The target was YaiI, a protein from Enterobacteriaceae. The site addressed by the antibody Fv lay mainly on helices and their adjoining loops, where small nonpolar side chains sat among charged ones. All binding outcomes and structures described here were computed, not measured.

Target sequence: MAIWVDADACPNVIKEILFRAAERTQTPLTLVANQPLRVPPSRFIRTLRVEQGFDVADNEIVRQCAAGDLVITADIPLAAEVLAKGGAALNPRGERYSEATIRERLTMRDFYGDITGQRRSDRRPG

Starting Fv: VH: QVQLVQSGAEVKKPGSSVKVSCKASGGSFNLSPNIWVRQAPGQGLEWMGRILPIIDRTNYAQKFQGRVTITADKSTTTAYMELSSLRSEDTAVYYCAREEVISPTEARVDWGQGTLVTVSS VL: DIQMTQSPSTLSASVGDRVTITCRASQSINSNLAWYQQKPGKAPKLLIYKASILQSGVPSRFSGSGSGTEFTLTISSLQPDDFATYYCQQFYILPWTFGQGTKLEIK

Predicted structure:
């Protein structure tokens, strides 16, 4: 099992918790960002720098993560792709994503998008 | 047991469009990518695109970008592939498939029976 | 797009033979490669997942190896049921791509 973090959207206090957990459990932890990150020296903690761009970090995480890995993200589409690959996803508050919670979250976002005239995708909730 | 049942064979004229359906039963429709692959007579397999139904996220092979549209109806657990501006070289059997990851070391890929689309004048 | 190149395009062999089919990727795909078997008029069947993991219900005479850019499918002792076309497919970077196929024929 390895842990992947979308570090650009992850609060520093959560990153510090993850650093301690990775050391304690001897679990590979990769923080993916488009900016340089400072991390503690550790054989278990590394960074992966990606180019700036829309969804570049997310796409890299989906490509690299394996079934059984854990992804920390606030991004619902990334969480869905991770679950589809047999991984687990948590938001930065430690809450686990599931098919049900992803559907609930997307339903609320589509509702607000319809009210405001904005859309995340061309598909409507049926 | 996952089963994928596709719509029947079609004969189309050049310049028209075709829409093939793929009804899934069993397994998780929303979290399993629905994949489309075609095979021209006597030729190899060609990946066209996929959809992840829960988020309606599609990815298409560059060759088909702009001509293919893959959609999913979660309420009927049915995916659709529409290919527009048909040419004779689009004559092929069109397959849908579904990948389900069972464990870190096991996946299942279930295939529809295939739909022959013939493009001729 | 990642290009997948199989060799040979056609392979003639006899029952009992050991055969090896190779697949090369145009760039590293780590171990994200699948092997499929297809018989005429049938949908493809998944044999090997992640380069080397034999799928449930697939005979143990099939094995896969490799990582990075070079991969092999090996059948240790051919059976009559093994005469088919074999495809490799990368599933690392979208769009996913197939090799052109290897037809395994009876000698």
């Amino acid at each position: 099992m390895a842990i992947w973090v979308d570090a650009d959207a992850c609060p520093n206090v959560i990153k510090e918790i993850l650093f301690r957990a990775a050391e304690r459990t001897q679990t590979p932890l990769t923080l993916v960002a488009n900016q340089p990150l400072r991390v503690p020296p550790s054989r278990f903690i590394r960074t992966l720098r990606v180019e700036q761009g829309f969804d570049v970090a997310d796409n890299e995480i989906v490509r690299q993560c394996a079934a059984g890995d854990l992804v920390i993200t606030a991004d619902i589409p990334l969480a869905a792709e991770v679950l589809a690959k047999g991984g687990a996803a948590l938001n930065p508050r430690g809450e686990r994503y599931s098919e049900a919670t992803i559907r609930e979250r997307l339903t609320m976002r589509d509702f607000y998008g319809d009210i405001t005239g904005q859309r995340r995708s061309d598909r409507r909730p049926g | 047991q996952v089963q994928l049942v596709q719509s029947g064979a079609e004969v189309k004229k050049p310049g028209s469009s075709v829409k093939v359906s793929c009804k899934a039963s069993g397994g998780s429709f929303n979290l399993s990518p629905n994949i489309w692959v075609r095979q021209a007579p006597g030729q190899g397999l060609e990946w066209m695109g996929r959809i992840l139904p829960i988020i309606d996220r599609t990815n298409y092979a560059q060759k088909f970008q702009g001509r293919v549209t893959i959609t999913a109806d979660k309420s009927t657990t049915t995916a659709y592939m529409e290919l527009s501006s048909l040419r004779s070289e689009d004559t092929a059997v069109y397959y849908c498939a579904r990948e389900e990851v069972i464990s870190p070391t096991e996946a299942r890929v279930d295939w529809g029976q295939g739909t022959l689309v013939t493009v001729s004048s | 797009d990642i290009q997948m190149t199989q060799s040979p395009s056609t392979l003639s062999a006899s029952v009992g033979d050991r055969v090896t089919i190779t697949c090369r990727a145009s760039q590293s795909i780590n171990s994200n490669l699948a092997w499929y078997q297809q018989k005429p008029g049938k949908a493809p069947k998944l044999l090997i997942y992640k380069a080397s993991i034999l799928q449930s219900g697939v005979p143990s005479r099939f094995s896969g190896s490799g990582s990075g850019t070079e991969f092999t499918l090996t059948i240790s002792s051919l059976q009559p049921d093994d005469f088919a076309t074999y495809y490799c497919q990368q599933f690392y970077i979208l769009p996913w791509t197939f090799g052109q196929g290897t037809k395994l024929e009876i000698k």

Residues were numbered sequentially along each chain. In the starting model, CDR-H2 covered target P77, A80, E81 and A84, with heavy-chain R50 and R57 forming salt bridges to E81. CDR-H1 reached target E99, CDR-H3 lay against target A67, K85 and G86, and CDR-L3 met target R63. Each variant was made from, and compared with, the best design so far, termed the parent.

The first variant carried heavy-chain L31F+L52I+I55G. L31 had touched target L83 and E99, L52 target A80, E81 and A84, and I55 target P77, A80 and E81. The combination was predicted to be severely damaging, and no reliable binding pose emerged. Glycine removed a nonpolar side chain from the center of the interface, a plausible cause, although the other substitutions may have contributed.

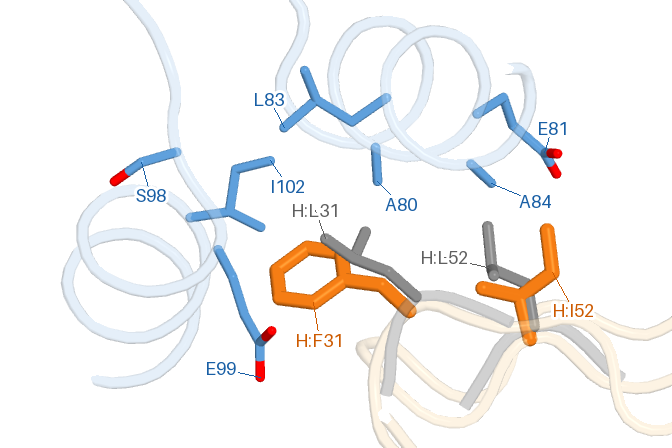
Heavy-chain L31F+L52I laid onto the parent's pose, with old side chains in gray, new ones in orange, and target residues including A80, E81, L83, A84 and E99 in blue. The close-ups each come from a single predicted structure, whose polar contacts are dashed; the text follows the consensus of the predictions, so the two can differ.

Heavy-chain D56G+A107L was next combined with light-chain F91H, all at positions without persistent target contact. This variant came out ahead in the prediction and became the parent. The new residues made no lasting contact either, so the contacts did not explain the gain; an indirect effect on loop conformation was possible.

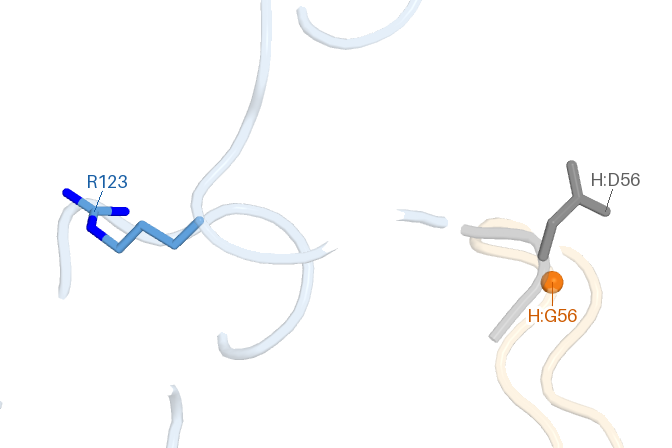
Heavy-chain D56G, shown with target R123.

Heavy-chain I54M+I55Q replaced adjacent isoleucines, the first resting on target E99, I102 and R103 and the second on target P77, A80 and E81. The variant underperformed badly in silico and could not be placed on the target with confidence. Longer, more flexible side chains, one of them polar, probably fitted this partly nonpolar surface less well than compact branched ones.

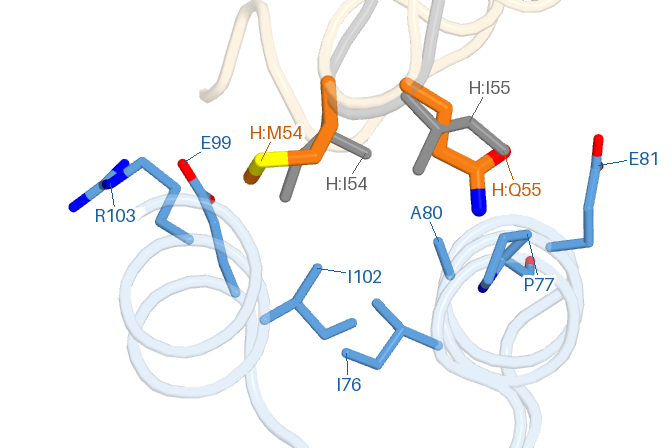
Heavy-chain I54M+I55Q superimposed on the parent's pose, among target residues including P77, A80, E81, E99, I102 and R103.

The following variant paired heavy-chain V101F with light-chain W96G. V101 had lain against target K85 and G86, whereas W96 had no stable contact. The pair was predicted to be beneficial and was carried forward. F101 kept the valine's contacts and extended to target A67, while heavy-chain P104 gained contact with target G68. The larger ring may have covered these loops more fully, though its effect was not separated from that of removing the tryptophan.

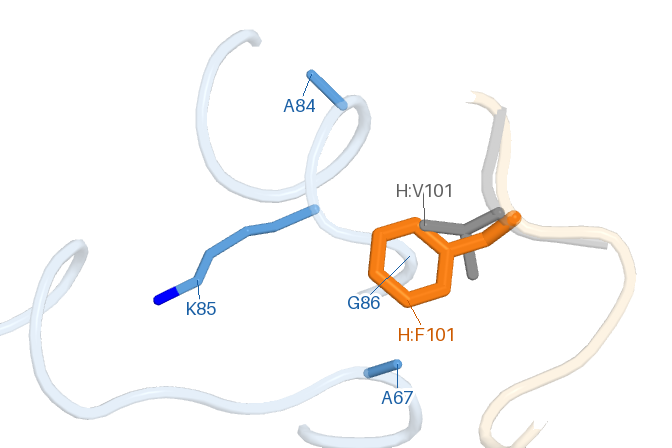
Heavy-chain V101F beside target A67, A84, K85 and G86.

In heavy-chain S28T+P33I, the original serine had hydrogen-bonded to target E99 and the proline had sat against target A84. The prediction put this variant far behind the parent. T28 only grazed E99, and although I33 still touched A84, the pose shifted and light-chain Y92 no longer lay against target R63. The bulkier isoleucine, or the loss of proline's backbone constraint, may have displaced the Fv.

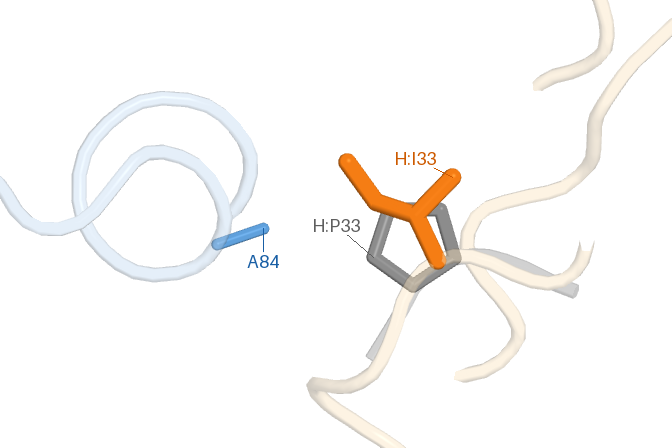
Heavy-chain P33I and target A84.

Heavy-chain L52M+R57K+F101Q was then tested with light-chain Y92W. In the parent, L52 contacted target A80, E81 and A84, R57 both lay along and ion-paired with target E81, and F101 covered target A67, K85 and G86. Y92 leaned on target R63 and hydrogen-bonded to it. The set was predicted to be strongly deleterious. M52 lost A80, K57 kept only the salt bridge, and W92 touched target R63 and Q64 without the hydrogen bond. Q101 retained the ring's partners, but heavy-chain P104 lost target G68. Several small losses of fit may have accumulated, even though most of the substitutions were chemically conservative.

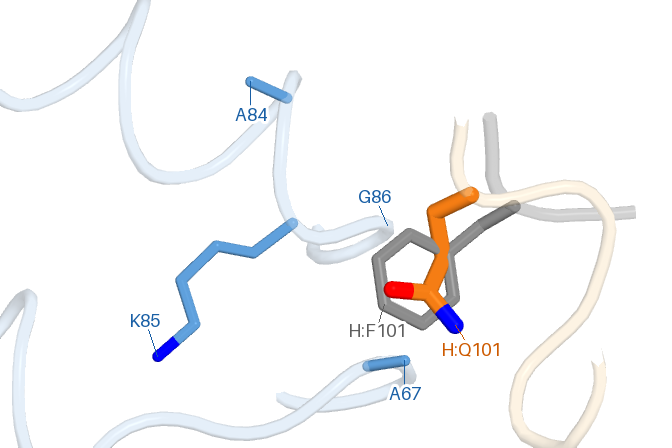
Heavy-chain F101Q with target A67, A84, K85 and G86.

Another variant joined heavy-chain N30S+S32R+F101V to light-chain I93S. N30 had hydrogen-bonded to target E99, S32 had no regular partner, F101 had covered target A67, K85 and G86, and I93 had touched target R63. These substitutions were predicted to be neutral overall, and the parent was retained. S30 bonded to target R103 instead, R32 found no steady partner, and S93 still met R63. With valine restored, the contact with A67 was lost, as was that of heavy-chain P104 with target G68. Either the phenylalanine mattered little or the other substitutions compensated for its removal.

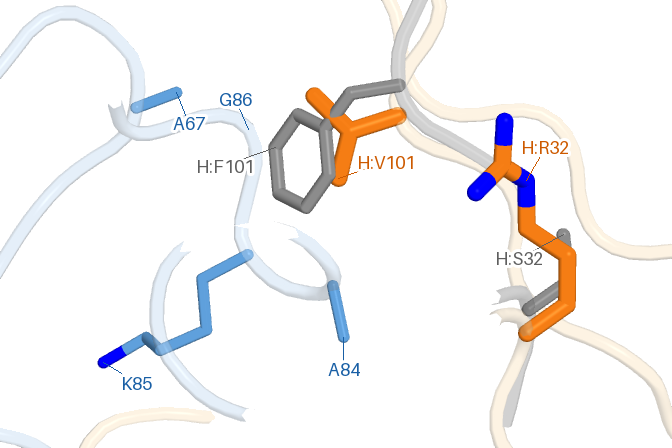
Heavy-chain S32R+F101V, drawn with target A67, A84, K85 and G86.

Heavy-chain I54V+R57E with light-chain Y92F altered the contacts of I54 with target E99 and I102, the salt bridge from R57 to target E81, and the tyrosine bonded to target R63. This variant fell far behind in the prediction, yielding no dependable pose. Placing a glutamate beside E81 probably turned attraction into repulsion, although the shorter valine and the missing hydroxyl could also have been costly.

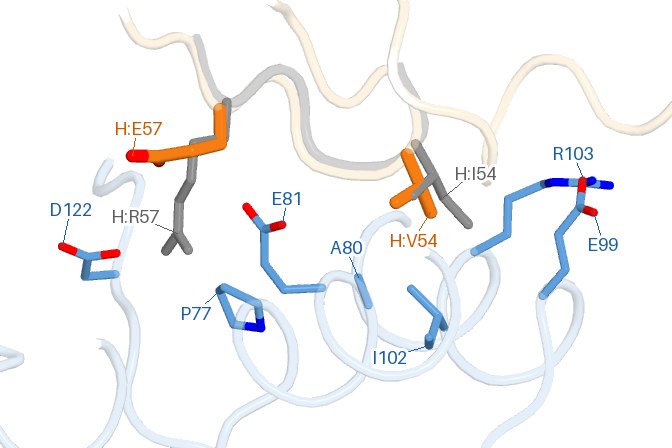
Heavy-chain I54V+R57E overlaid on the parent's pose, with target residues including P77, A80, E81, E99 and I102.

Light-chain Y92F appeared again alongside heavy-chain S28N+L52Y. Y92 and S28 had hydrogen-bonded to target R63 and E99, respectively, and L52 had rested on target A80, E81 and A84. The result was predicted to be highly damaging. With no trustworthy pose, the cause remained uncertain, but a tyrosine may have been too large for the space that leucine occupied against the helix.

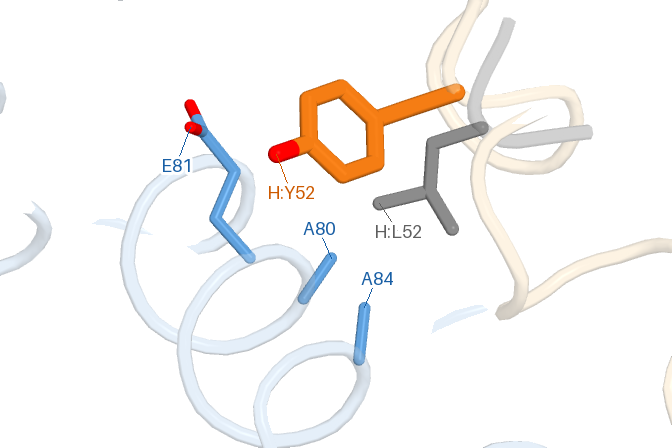
Heavy-chain L52Y with target A80, E81 and A84.

Charged residues were introduced by heavy-chain L52E+I55R and light-chain Y92K. L52 and I55 had together covered target P77, A80, E81 and A84, while Y92 had engaged target R63. In silico the variant underperformed by a wide margin, and its position on the target was unresolved. Burying charge against alanine and proline was likely unfavorable, and E52 and K92 would each have faced a like charge in the parent's pose.

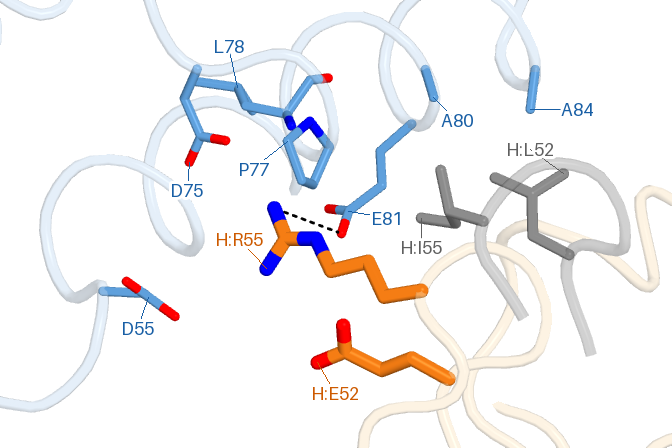
Heavy-chain L52E+I55R amid target residues including D75, P77, A80, E81 and A84.

Heavy-chain R57F+F101Q exchanged the arginine paired with target E81 and the ring lying over target A67, K85 and G86. It was predicted to be markedly deleterious, and no convincing complex was obtained. Phenylalanine could not supply the salt bridge, which offered a likely explanation, but F101Q was never examined alone and may have shared responsibility.

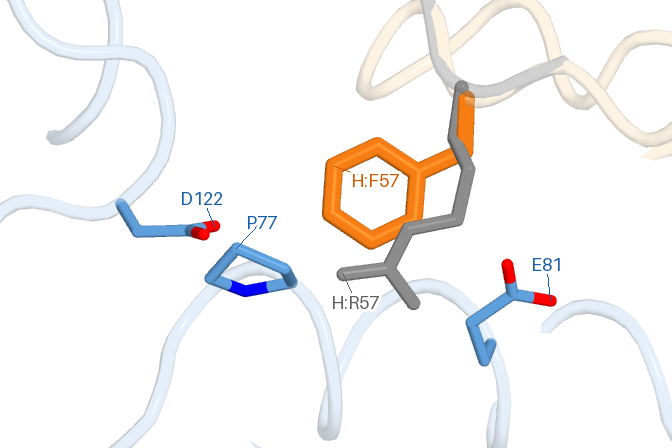
Heavy-chain R57F placed onto the parent's pose, with target P77, E81 and D122.

The next variant comprised heavy-chain P33L+I55M and light-chain Y92S. P33 had contacted target A84, I55 target P77, A80 and E81, and Y92 target R63. It came out far behind in the prediction. L33 and S92 scarcely reached their former partners, while M55 kept P77 and A80 but exchanged E81 for target L106. The fit thus appeared to loosen on both antibody chains at once.

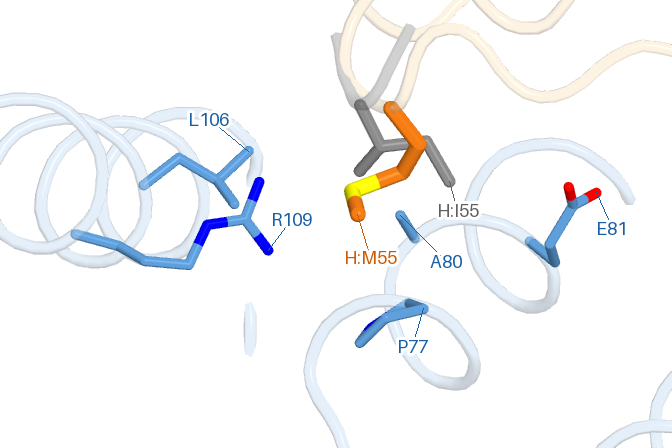
Heavy-chain I55M with target P77, A80, E81, L106 and R109.

Light-chain N32Q+I93S changed an asparagine with no sustained contact and the isoleucine against target R63. The pair was predicted to be tolerated, without a clear gain, so the parent stood. Q32 merely brushed target A66, and S93 again maintained contact with R63, suggesting that this position did not require a large nonpolar side chain.

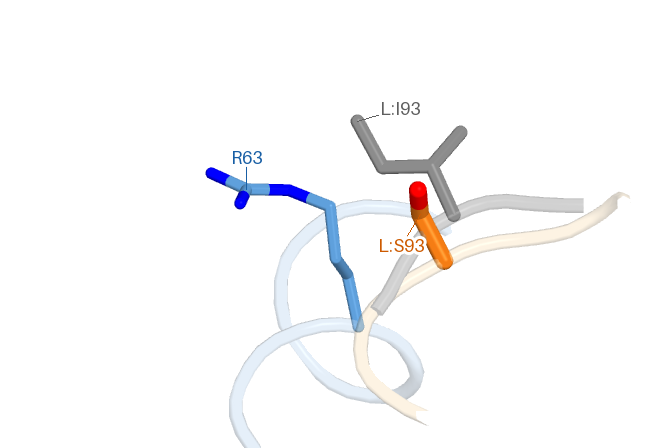
Light-chain I93S next to target R63.

Heavy-chain L31V was combined with light-chain N32Q+L94P+P95H. L31 had touched target L83 and E99, whereas none of the light-chain residues had a consistent partner. The variant outperformed the parent in silico and replaced it. V31 touched only E99, heavy-chain S28 lost its hydrogen bond to that residue, and P94 and H95 made no stable contact. However, Q32 now hydrogen-bonded to target K85 and to the backbone of target R63 and C65. Light-chain K50 also gained a bond to the backbone of target A67, and the backbone of light-chain Y92 bonded to K85. Because Q32 had formed no such bonds in the preceding variant, the accompanying substitutions may have helped to seat the light chain, perhaps by reshaping CDR-L3.

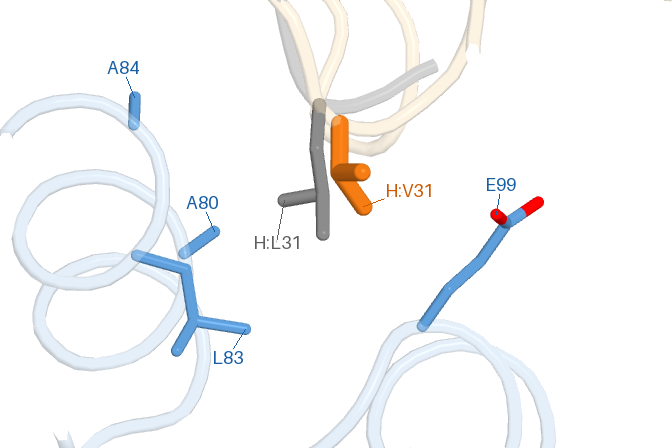
Heavy-chain L31V with target A80, L83, A84 and E99.

This last variant was the best overall, coming out far ahead of the starting Fv in the prediction, with a confidently modelled interface. It carried heavy-chain L31V+D56G+V101F+A107L and light-chain N32Q+F91H+L94P+P95H+W96G.

Final Fv: VH: QVQLVQSGAEVKKPGSSVKVSCKASGGSFNVSPNIWVRQAPGQGLEWMGRILPIIGRTNYAQKFQGRVTITADKSTTTAYMELSSLRSEDTAVYYCAREEFISPTELRVDWGQGTLVTVSS VL: DIQMTQSPSTLSASVGDRVTITCRASQSINSQLAWYQQKPGKAPKLLIYKASILQSGVPSRFSGSGSGTEFTLTISSLQPDDFATYYCQQHYIPHGTFGQGTKLEIK

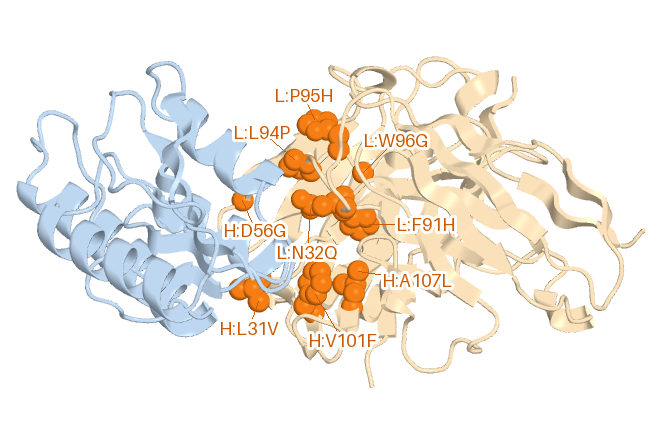
The final complex, with the target in pale blue, the Fv in pale orange, and side chains differing from the start as orange spheres.

Taken together, the predictions favored an unchanged heavy-chain core: compact nonpolar P33, L52 and I55 over target P77, A80 and A84, I54 against target E99 and I102, and arginines at positions 50 and 57 paired with target E81. Light-chain Y92, offering both a ring and a hydroxyl near target R63 and Q64, was also best retained. Every variant that altered heavy-chain P33, L52, I54, I55 or R57, or light-chain Y92, was predicted to be much worse, although none isolated a single position.

Around this core, the predictions favored designs with a nonpolar residue at heavy-chain 101, where phenylalanine reached further across the target loops than valine, and with hydrogen-bonding side chains such as light-chain Q32 and K50 facing the target backbone from R63 to A67. Heavy-chain N30 and L31 and light-chain I93 accepted smaller residues in the combinations tested. The changes to avoid, on this computed evidence, were added bulk, flexibility or polarity in the nonpolar core, removal of its side chains, and replacement of the heavy-chain R57 that faced target E81.